Mutations in a minibinder designed against a Bacillaceae recombinase

Target, a recombinase from Bacillaceae (possibly a single domain): MQQLQKPFKAEDIEWRVQRAMKTARGPKAVVLAYVTNRAIMNRLDEVFGVGGWKNEYREWREKGVMCGLSVKIDDEWVTKWDAAEETNIESTKGGFSGAMKRTAVQFGIGRYLYNLDEYWVDIKDKGRHYIRSGKGNDEIKGYWDPPQLPAWALPKGDSPNRQQQGEILKIDLAEKWKTLANTIAGFEEFYQDKIAKGHSHAEINAFLQGKIDEKQK

Starting design, a 90-residue minibinder: SARERINELMDEFQEVIDEIKELGEEIEGLDPEEHDEYVENLQRQFWYYALNGETEEEEAKNLEIVEDVLERARSFRRILRRRLRRARRQ

Co-folded model of the target and the binder:
Amino acid sequence: MQQLQKPFKAEDIEWRVQRAMKTARGPKAVVLAYVTNRAIMNRLDEVFGVGGWKNEYREWREKGVMCGLSVKIDDEWVTKWDAAEETNIESTKGGFSGAMKRTAVQFGIGRYLYNLDEYWVDIKDKGRHYIRSGKGNDEIKGYWDPPQLPAWALPKGDSPNRQQQGEILKIDLAEKWKTLANTIAGFEEFYQDKIAKGHSHAEINAFLQGKIDEKQK
Amino acid sequence: SARERINELMDEFQEVIDEIKELGEEIEGLDPEEHDEYVENLQRQFWYYALNGETEEEEAKNLEIVEDVLERARSFRRILRRRLRRARRQ
Repeated sequence: MQQLQKPFKAEDIEWRVQRAMKTARGPKAVVLAYVTNRAIMNRLDEVFGVGGWKNEYREWREKGVMCGLSVKIDDEWVTKWDAAEETNIESTKGGFSGAMKRTAVQFGIGRYLYNLDEYWVDIKDKGRHYIRSGKGNDEIKGYWDPPQLPAWALPKGDSPNRQQQGEILKIDLAEKWKTLANTIAGFEEFYQDKIAKGHSHAEINAFLQGKIDEKQK
Repeated sequence: SARERINELMDEFQEVIDEIKELGEEIEGLDPEEHDEYVENLQRQFWYYALNGETEEEEAKNLEIVEDVLERARSFRRILRRRLRRARRQ
């Protein structure tokens, strides 16, 4: 549970303007932080591995979906369900994103974001995000940059580990995998499992060729 | 055998996935990135277990798993089919 609540990198956080207003120090916006669905899935992969979690969708009411999120704890599946309706808001039109995010929060993923204080950003003549709010003399328009999260809301001193155990033959194995699957999906997990079990590239190649041969009988 | 059954399910899974991708392109208002991420995850889980078995016992266990992934894919397809039918009635 504590691993699931670990803070996300700033790049995994998307920011949305809640409101904009003029202040004595210039126009400002209040912004809120959200975790992306990809970041949620990556966290589940990190904590449970490819075989340790799953999600599924079911219909809920006429215009909604439920998301069941299951995680494997001590060889038992723990399942939690939540739901969302379709909306006219682009980011939640299908309901799938909302249902997944709500269910993930039940496991503690991204829950810490609700403890953030309000964040104010300056609205300037240059920045990463555009904002236009209000009308007439009360119109506020300009650009803003996402705020910096406090230290407690960021991962502690962790570098991405891109250990390249790459051999020139790994790409040949990937091509055999694609002959069977028509996609690279699943190959990296398969490859790392075989390497961890002590298999050589030659053994993995023969293994995959055996699967090809069995399929073609 | 479990291997033979998994090989049959591989063809069925591919057909389901192909239709899911087609439905995702046809449904207005569906977030393409959310759809593609779920499809990628279904494929990761299916192919990992469809292809990693080294023994008869492992393949028998894997058969149950790929059957479950296929069922989850069919459920998603059913939701998408219904949404497309609803959109066409409007």

The site spanned two parts of the target. One comprised the helix bearing R38 and D45, a strand running from W53 to E59, and nearby E86 and F96. The other was helical, with nonpolar W177, L180, F190 and F207 alongside the lysines K194, K211 and K215. Binder helix 2 reached both parts, helix 3 lay mainly along the strand, and helix 1 and the loop after helix 2 met the lysines.

All structures and changes in binding described here were computational predictions, not experimental observations. Each candidate was made from, and compared with, the best design up to that point, called the reference.

Candidate 1 carried F76->W in helix 3 and was predicted to be about neutral. Binder F76 had rested against target Y57 and F96, whereas the larger tryptophan found no stable partner, and binder R83 lost its contact with target G94 and its packing against E86. The contacts did not explain why these losses cost so little. The starting design remained the reference.

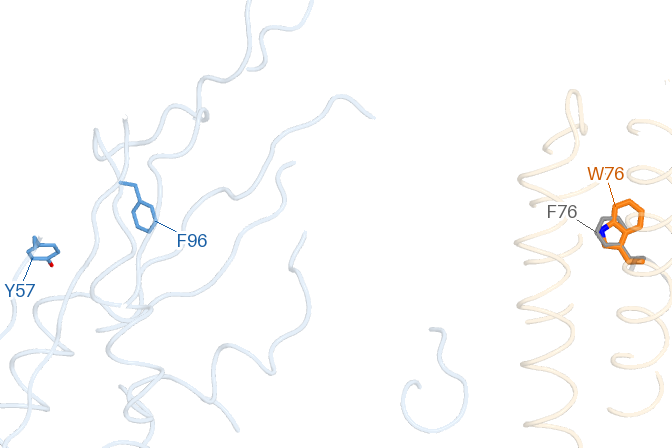
Binder F76->W beside target Y57 and F96, with the old side chain in gray, the new one in orange and target residues in blue. Each close-up shows one of several predicted models, with close polar atoms joined by dashes; the discussion ignores those that don't recur across predictions.

Candidate 2 combined R44->H in helix 2, G53->M in the following loop and E59->D in helix 3, and was predicted to be strongly deleterious. Binder R44 had formed salt bridges with target D45 and E189, while the G53 backbone and binder E59 had engaged target K211. The mutant could not be placed reliably on the target. Shorter side chains, a lost positive charge or a less flexible loop could each have contributed.

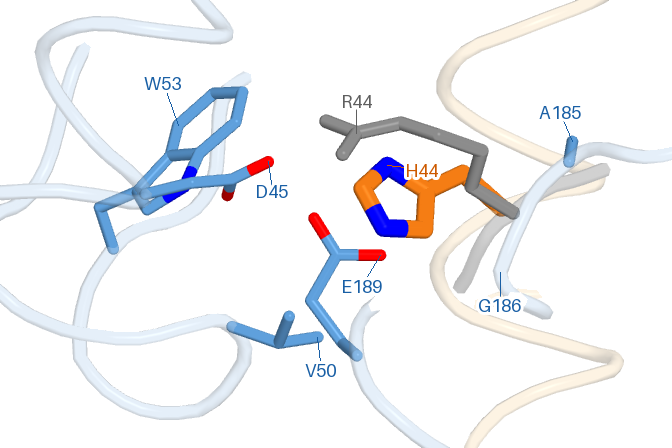
Binder R44->H among target D45, V50, W53 and E189.

In candidate 3, H35->F in helix 2 was predicted to be strongly beneficial. Neither side chain made a lasting contact with the target. Nearby, binder E34 gained a salt bridge with target R16, and binder Y38 lost a hydrogen bond to the backbone of target N55. The benefit was probably indirect, perhaps arising from better packing within the binder. This candidate became the reference.

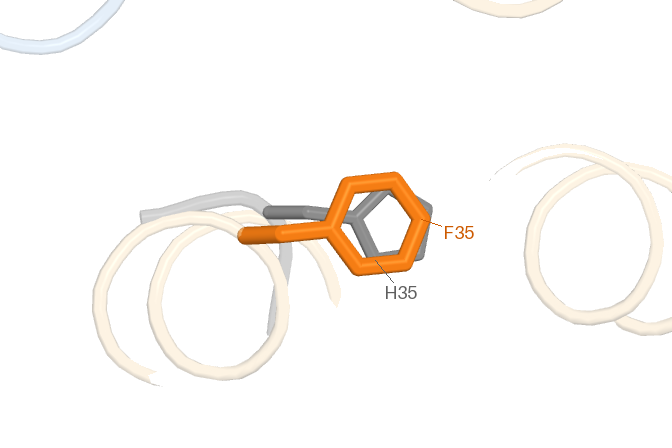
Binder H35->F, with no target residue near enough to be drawn.

Candidate 4 paired Q43->N in helix 2 with E54->M in the following loop, and the predicted effect was deleterious. Binder residue 43 touched target T183 before and after. Binder E54 had formed a salt bridge with target K194, hydrogen-bonded to H199 and lain against F207; methionine touched all of these but made neither polar interaction. That loss was the likelier cause, although the mutations were not separated.

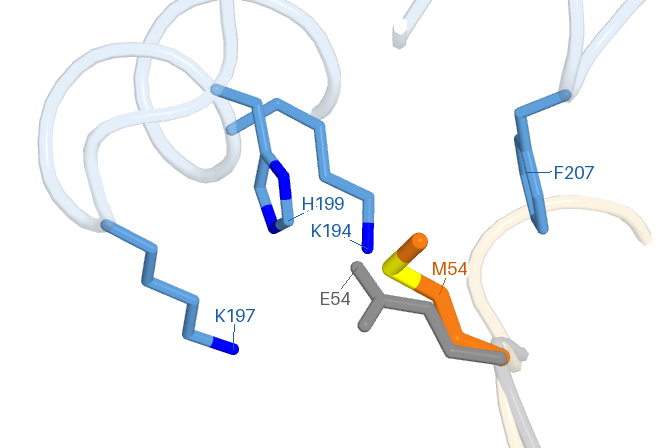
Binder E54->M with target K194, K197, H199 and F207.

R83->L in helix 3, the sole mutation in candidate 5, was predicted to be deleterious. The arginine had paired with target E86 and donated a hydrogen bond to the backbone of target G94. Leucine offered only packing, against target T92 and F96, suggesting that a long, positive side chain suited this spot better. Other contacts also shifted, including loss of the bridge from binder E34 to target R16.

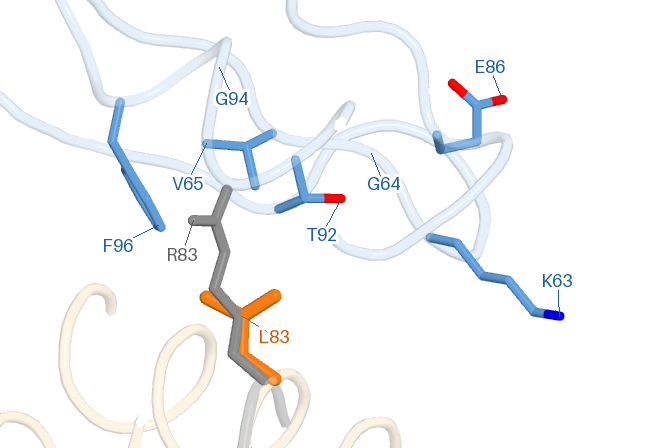
Binder R83->L near target E86, T92, G94 and F96.

Candidate 6 introduced the loop mutation E54->D, with a strongly deleterious predicted effect. Aspartate kept the salt bridge with target K194 but, being one methylene shorter, no longer reached target H199 or F207. Hydrogen bonds from binder N52 to target K194 and from binder S75 to target Y57 also disappeared. Charge alone thus seemed insufficient here without the reach of glutamate.

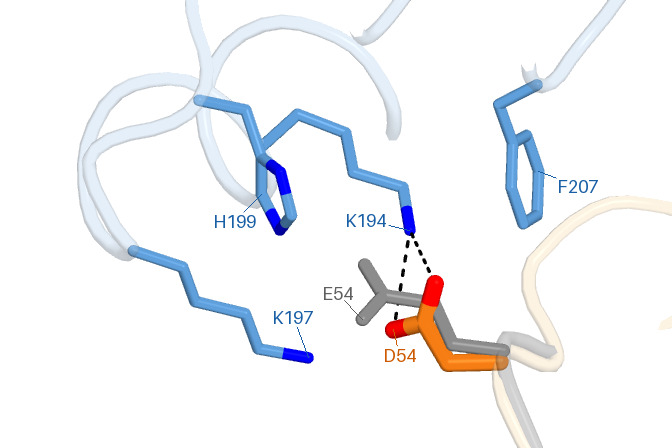
Binder E54->D with target K194, K197, H199 and F207.

Together, E54->Y and R83->L in candidate 7 were predicted to be strongly deleterious. No dependable arrangement of the complex emerged, so the new contacts were unknown. The mutations removed the binder's charged partners for target K194 and E86. Because R83->L alone had cost less, the bulky, uncharged tyrosine probably added to the penalty.

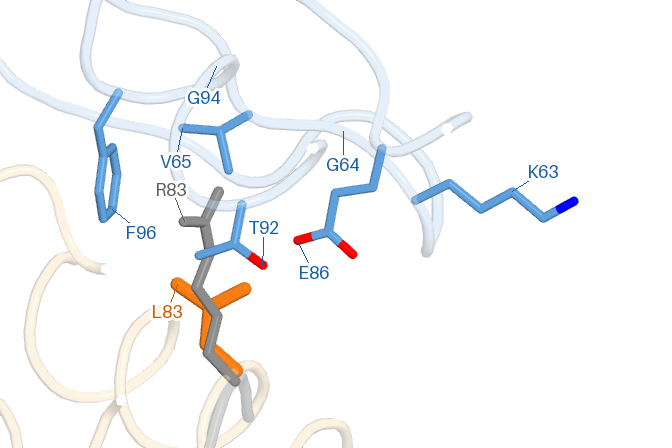
Binder R83->L with target V65, E86, G94 and F96.

Candidate 8 joined E37->T in helix 2 to E54->M and was predicted to be strongly deleterious. Binder E37 had held target R38 through a salt bridge and a hydrogen bond to its backbone. The mutant's position on the target was too uncertain to interpret. Removing the acidic partners of both target R38 and K194 may have weakened both parts of the modelled interface at once.

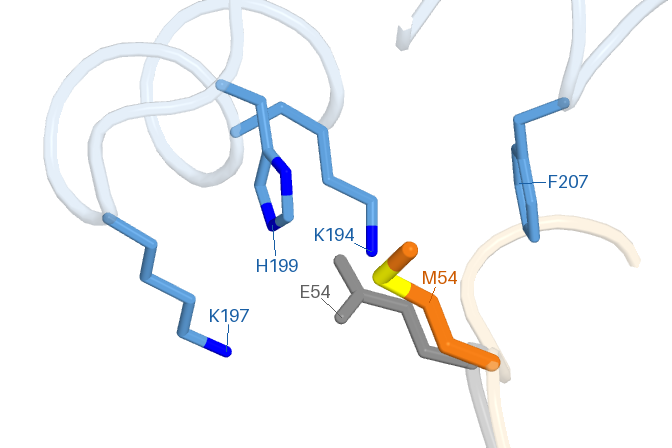
Binder E54->M beside target K194, H199 and F207.

For candidate 9, with W47->F in helix 2 and R83->L, the prediction was deleterious. The smaller ring at binder position 47 stayed against target W177 and A181 but exchanged L180 for T183. Binder L83 touched target E86 and I89 without a salt bridge. The outcome resembled that of R83->L alone, leaving no clear separate effect of W47->F.

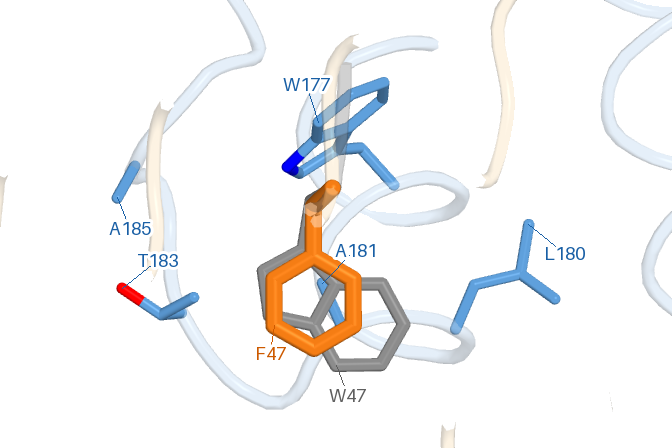
Binder W47->F among target W177, L180, A181 and T183.

Candidate 10 carried only E37->I, which was predicted to be strongly deleterious. The complex could not be modelled with confidence. Isoleucine could not reproduce the glutamate's polar interactions with target R38, and its bulky, beta-branched side chain may also have fitted poorly in helix 2. The result did not distinguish charge from shape.

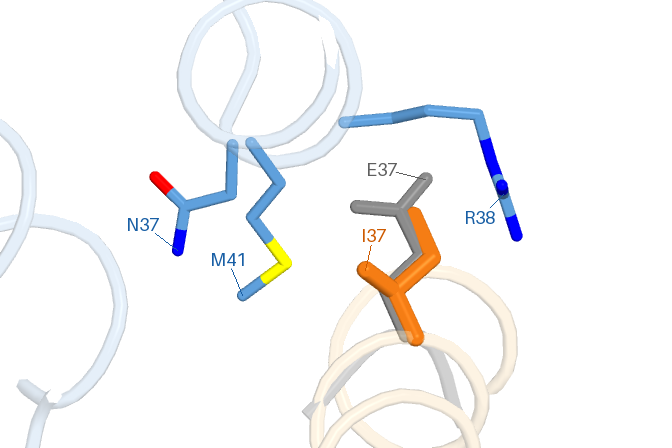
Binder E37->I beside target N37, R38 and M41.

Candidate 11 combined E4->V in helix 1 with E37->K and L51->A in helix 2, a set predicted to be strongly deleterious. Binder V4, at a position previously without a steady contact, only grazed target E214. Binder K37 brushed target R38 and M41, putting a positive charge where the salt bridge had been. Binder A51 kept contact with target W177 but fell short of L180. Charge repulsion and reduced nonpolar packing were both plausible causes.

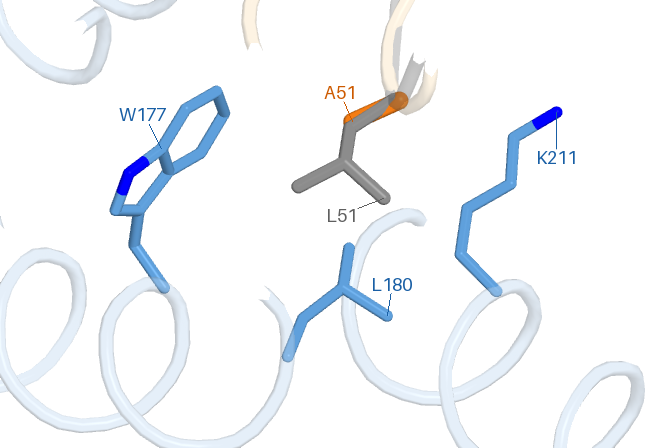
Binder L51->A with target W177, L180 and K211.

In candidate 12, E37->A and R83->L were jointly predicted to be deleterious. Binder A37 still touched target R38, and binder L83 touched target F96, but neither position retained its salt bridge. The penalty was comparable to that of R83->L alone and milder than that of E37->I. Lost charge was therefore probably only part of the problem at position 37, where small, helix-favoring alanine seemed better tolerated than branched or positive residues.

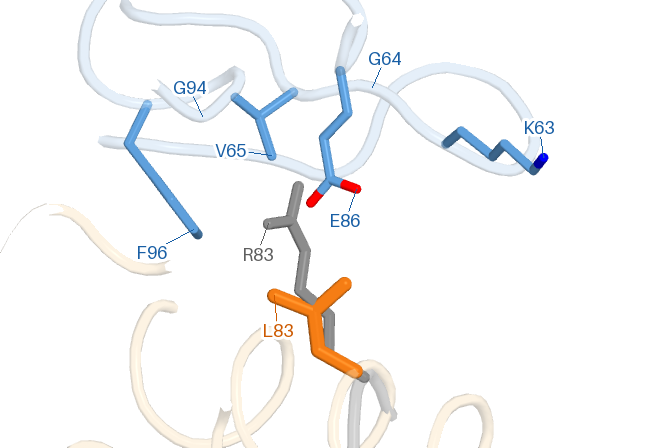
Binder R83->L near target E86, G94 and F96.

Candidate 13 introduced E25->L in helix 1 and P32->E at the start of helix 2, and the pair was predicted to be beneficial. Neither position engaged the target steadily before or after, and binder E34 lost a hydrogen bond to target S97, so the contacts did not account for the gain. An effect on the binder's own fold was possible. Both mutations joined F35 in the new reference.

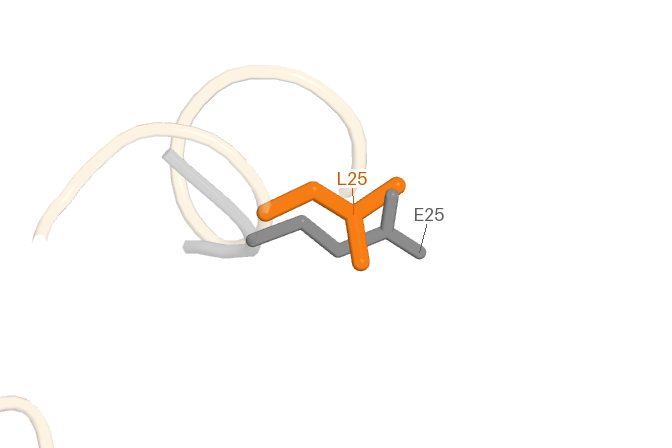
Binder E25->L, with no target residue close enough to be shown.

L30->W, in the loop before helix 2, was predicted to be strongly deleterious in candidate 14. Leucine had only lightly touched target F96. Tryptophan settled against target V65 instead, and binder R3 gained contact with target E214. These changes offered no clear explanation, although the large indole may have strained the loop.

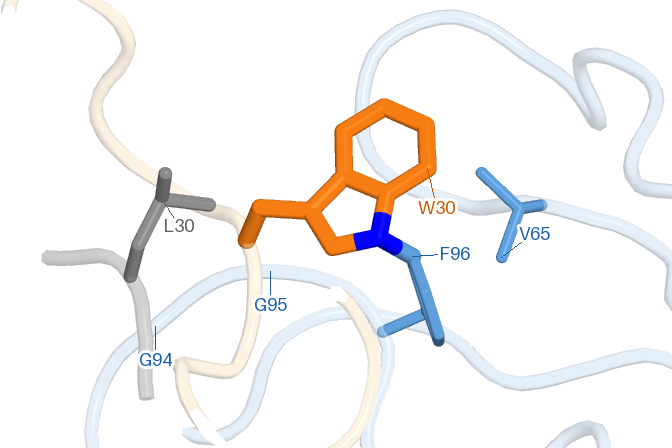
Binder L30->W near target V65, G94, G95 and F96.

Candidate 15 contained N52->M at the end of helix 2, E54->D and E59->V, and its predicted effect was strongly deleterious. Binder M52 lay against target F190 and K194 but lacked the earlier backbone hydrogen bond to K194. Binder D54 paired with target K194 and K197 while giving up H199 and F207. Target K211 lost its salt bridge with binder E59 and its hydrogen bond to binder G53. E54->D alone had carried a large penalty, so the cost of the other mutations remained unclear.

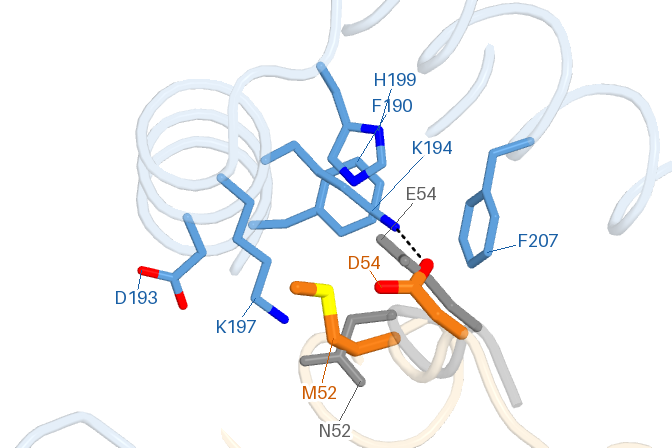
Binder E54->D and N52->M with target F190, K194, K197, H199 and F207.

Candidate 16 brought together Y48->F, L51->I and N52->S in helix 2 and was predicted to be beneficial. Binder F48 kept the tyrosine's packing against target V50, E189 and F190 and added D193. Binder I51 still met target W177 and L180, and binder S52 preserved the contact with target F190 and the backbone hydrogen bond to K194. Elsewhere, binder R3 gained contact with target E214, and binder E34 regained its hydrogen bond to target S97. These conservative changes may have refined the fit, but none could be credited individually. All were carried forward.

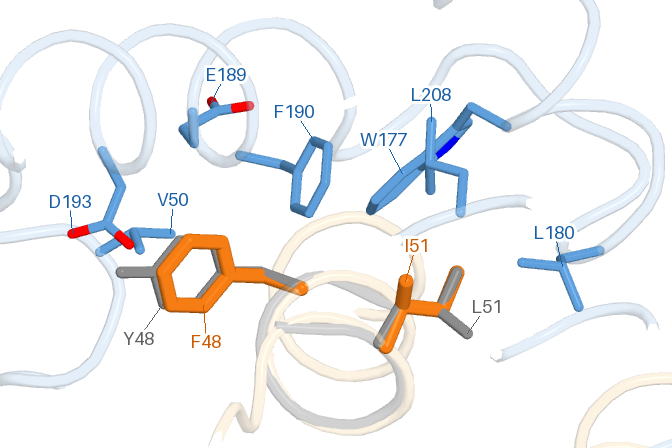
Binder Y48->F and L51->I among target V50, W177, L180, E189, F190 and D193.

Candidate 16 was the best design overall. Relative to the start, its mutations E25->L, P32->E, H35->F, Y48->F, L51->I and N52->S were collectively predicted to be strongly beneficial.

Final design: SARERINELMDEFQEVIDEIKELGLEIEGLDEEEFDEYVENLQRQFWFYAISGETEEEEAKNLEIVEDVLERARSFRRILRRRLRRARRQ

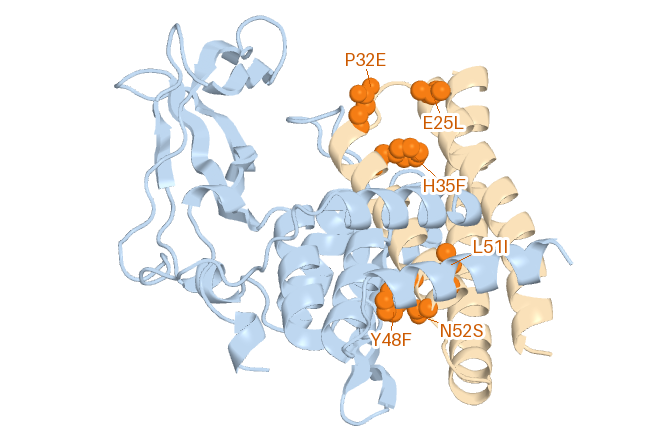
The final complex, with the target in pale blue, the binder in pale orange and side chains that differ from the start as orange spheres.

The predictions favored a binder with nonpolar helix 2 residues, W47, F48 and I51, against target W177, L180 and F190, flanked by complementary charges. The clearest preferences were for glutamate at binder position 54, long enough to reach target K194, H199 and F207, and for glutamate at position 37, facing target R38. Arginine was favored over leucine at binder position 83, although its bridge to target E86 was absent from the final model. Binder R44 and E59 also made salt bridges, but were changed only alongside other residues. Away from direct contact, the predictions favored binder F35 and the pairing of L25 with E32. They disfavored a shorter or uncharged side chain at binder position 54, tryptophan at 30, and isoleucine at 37, with threonine and lysine there also suspect.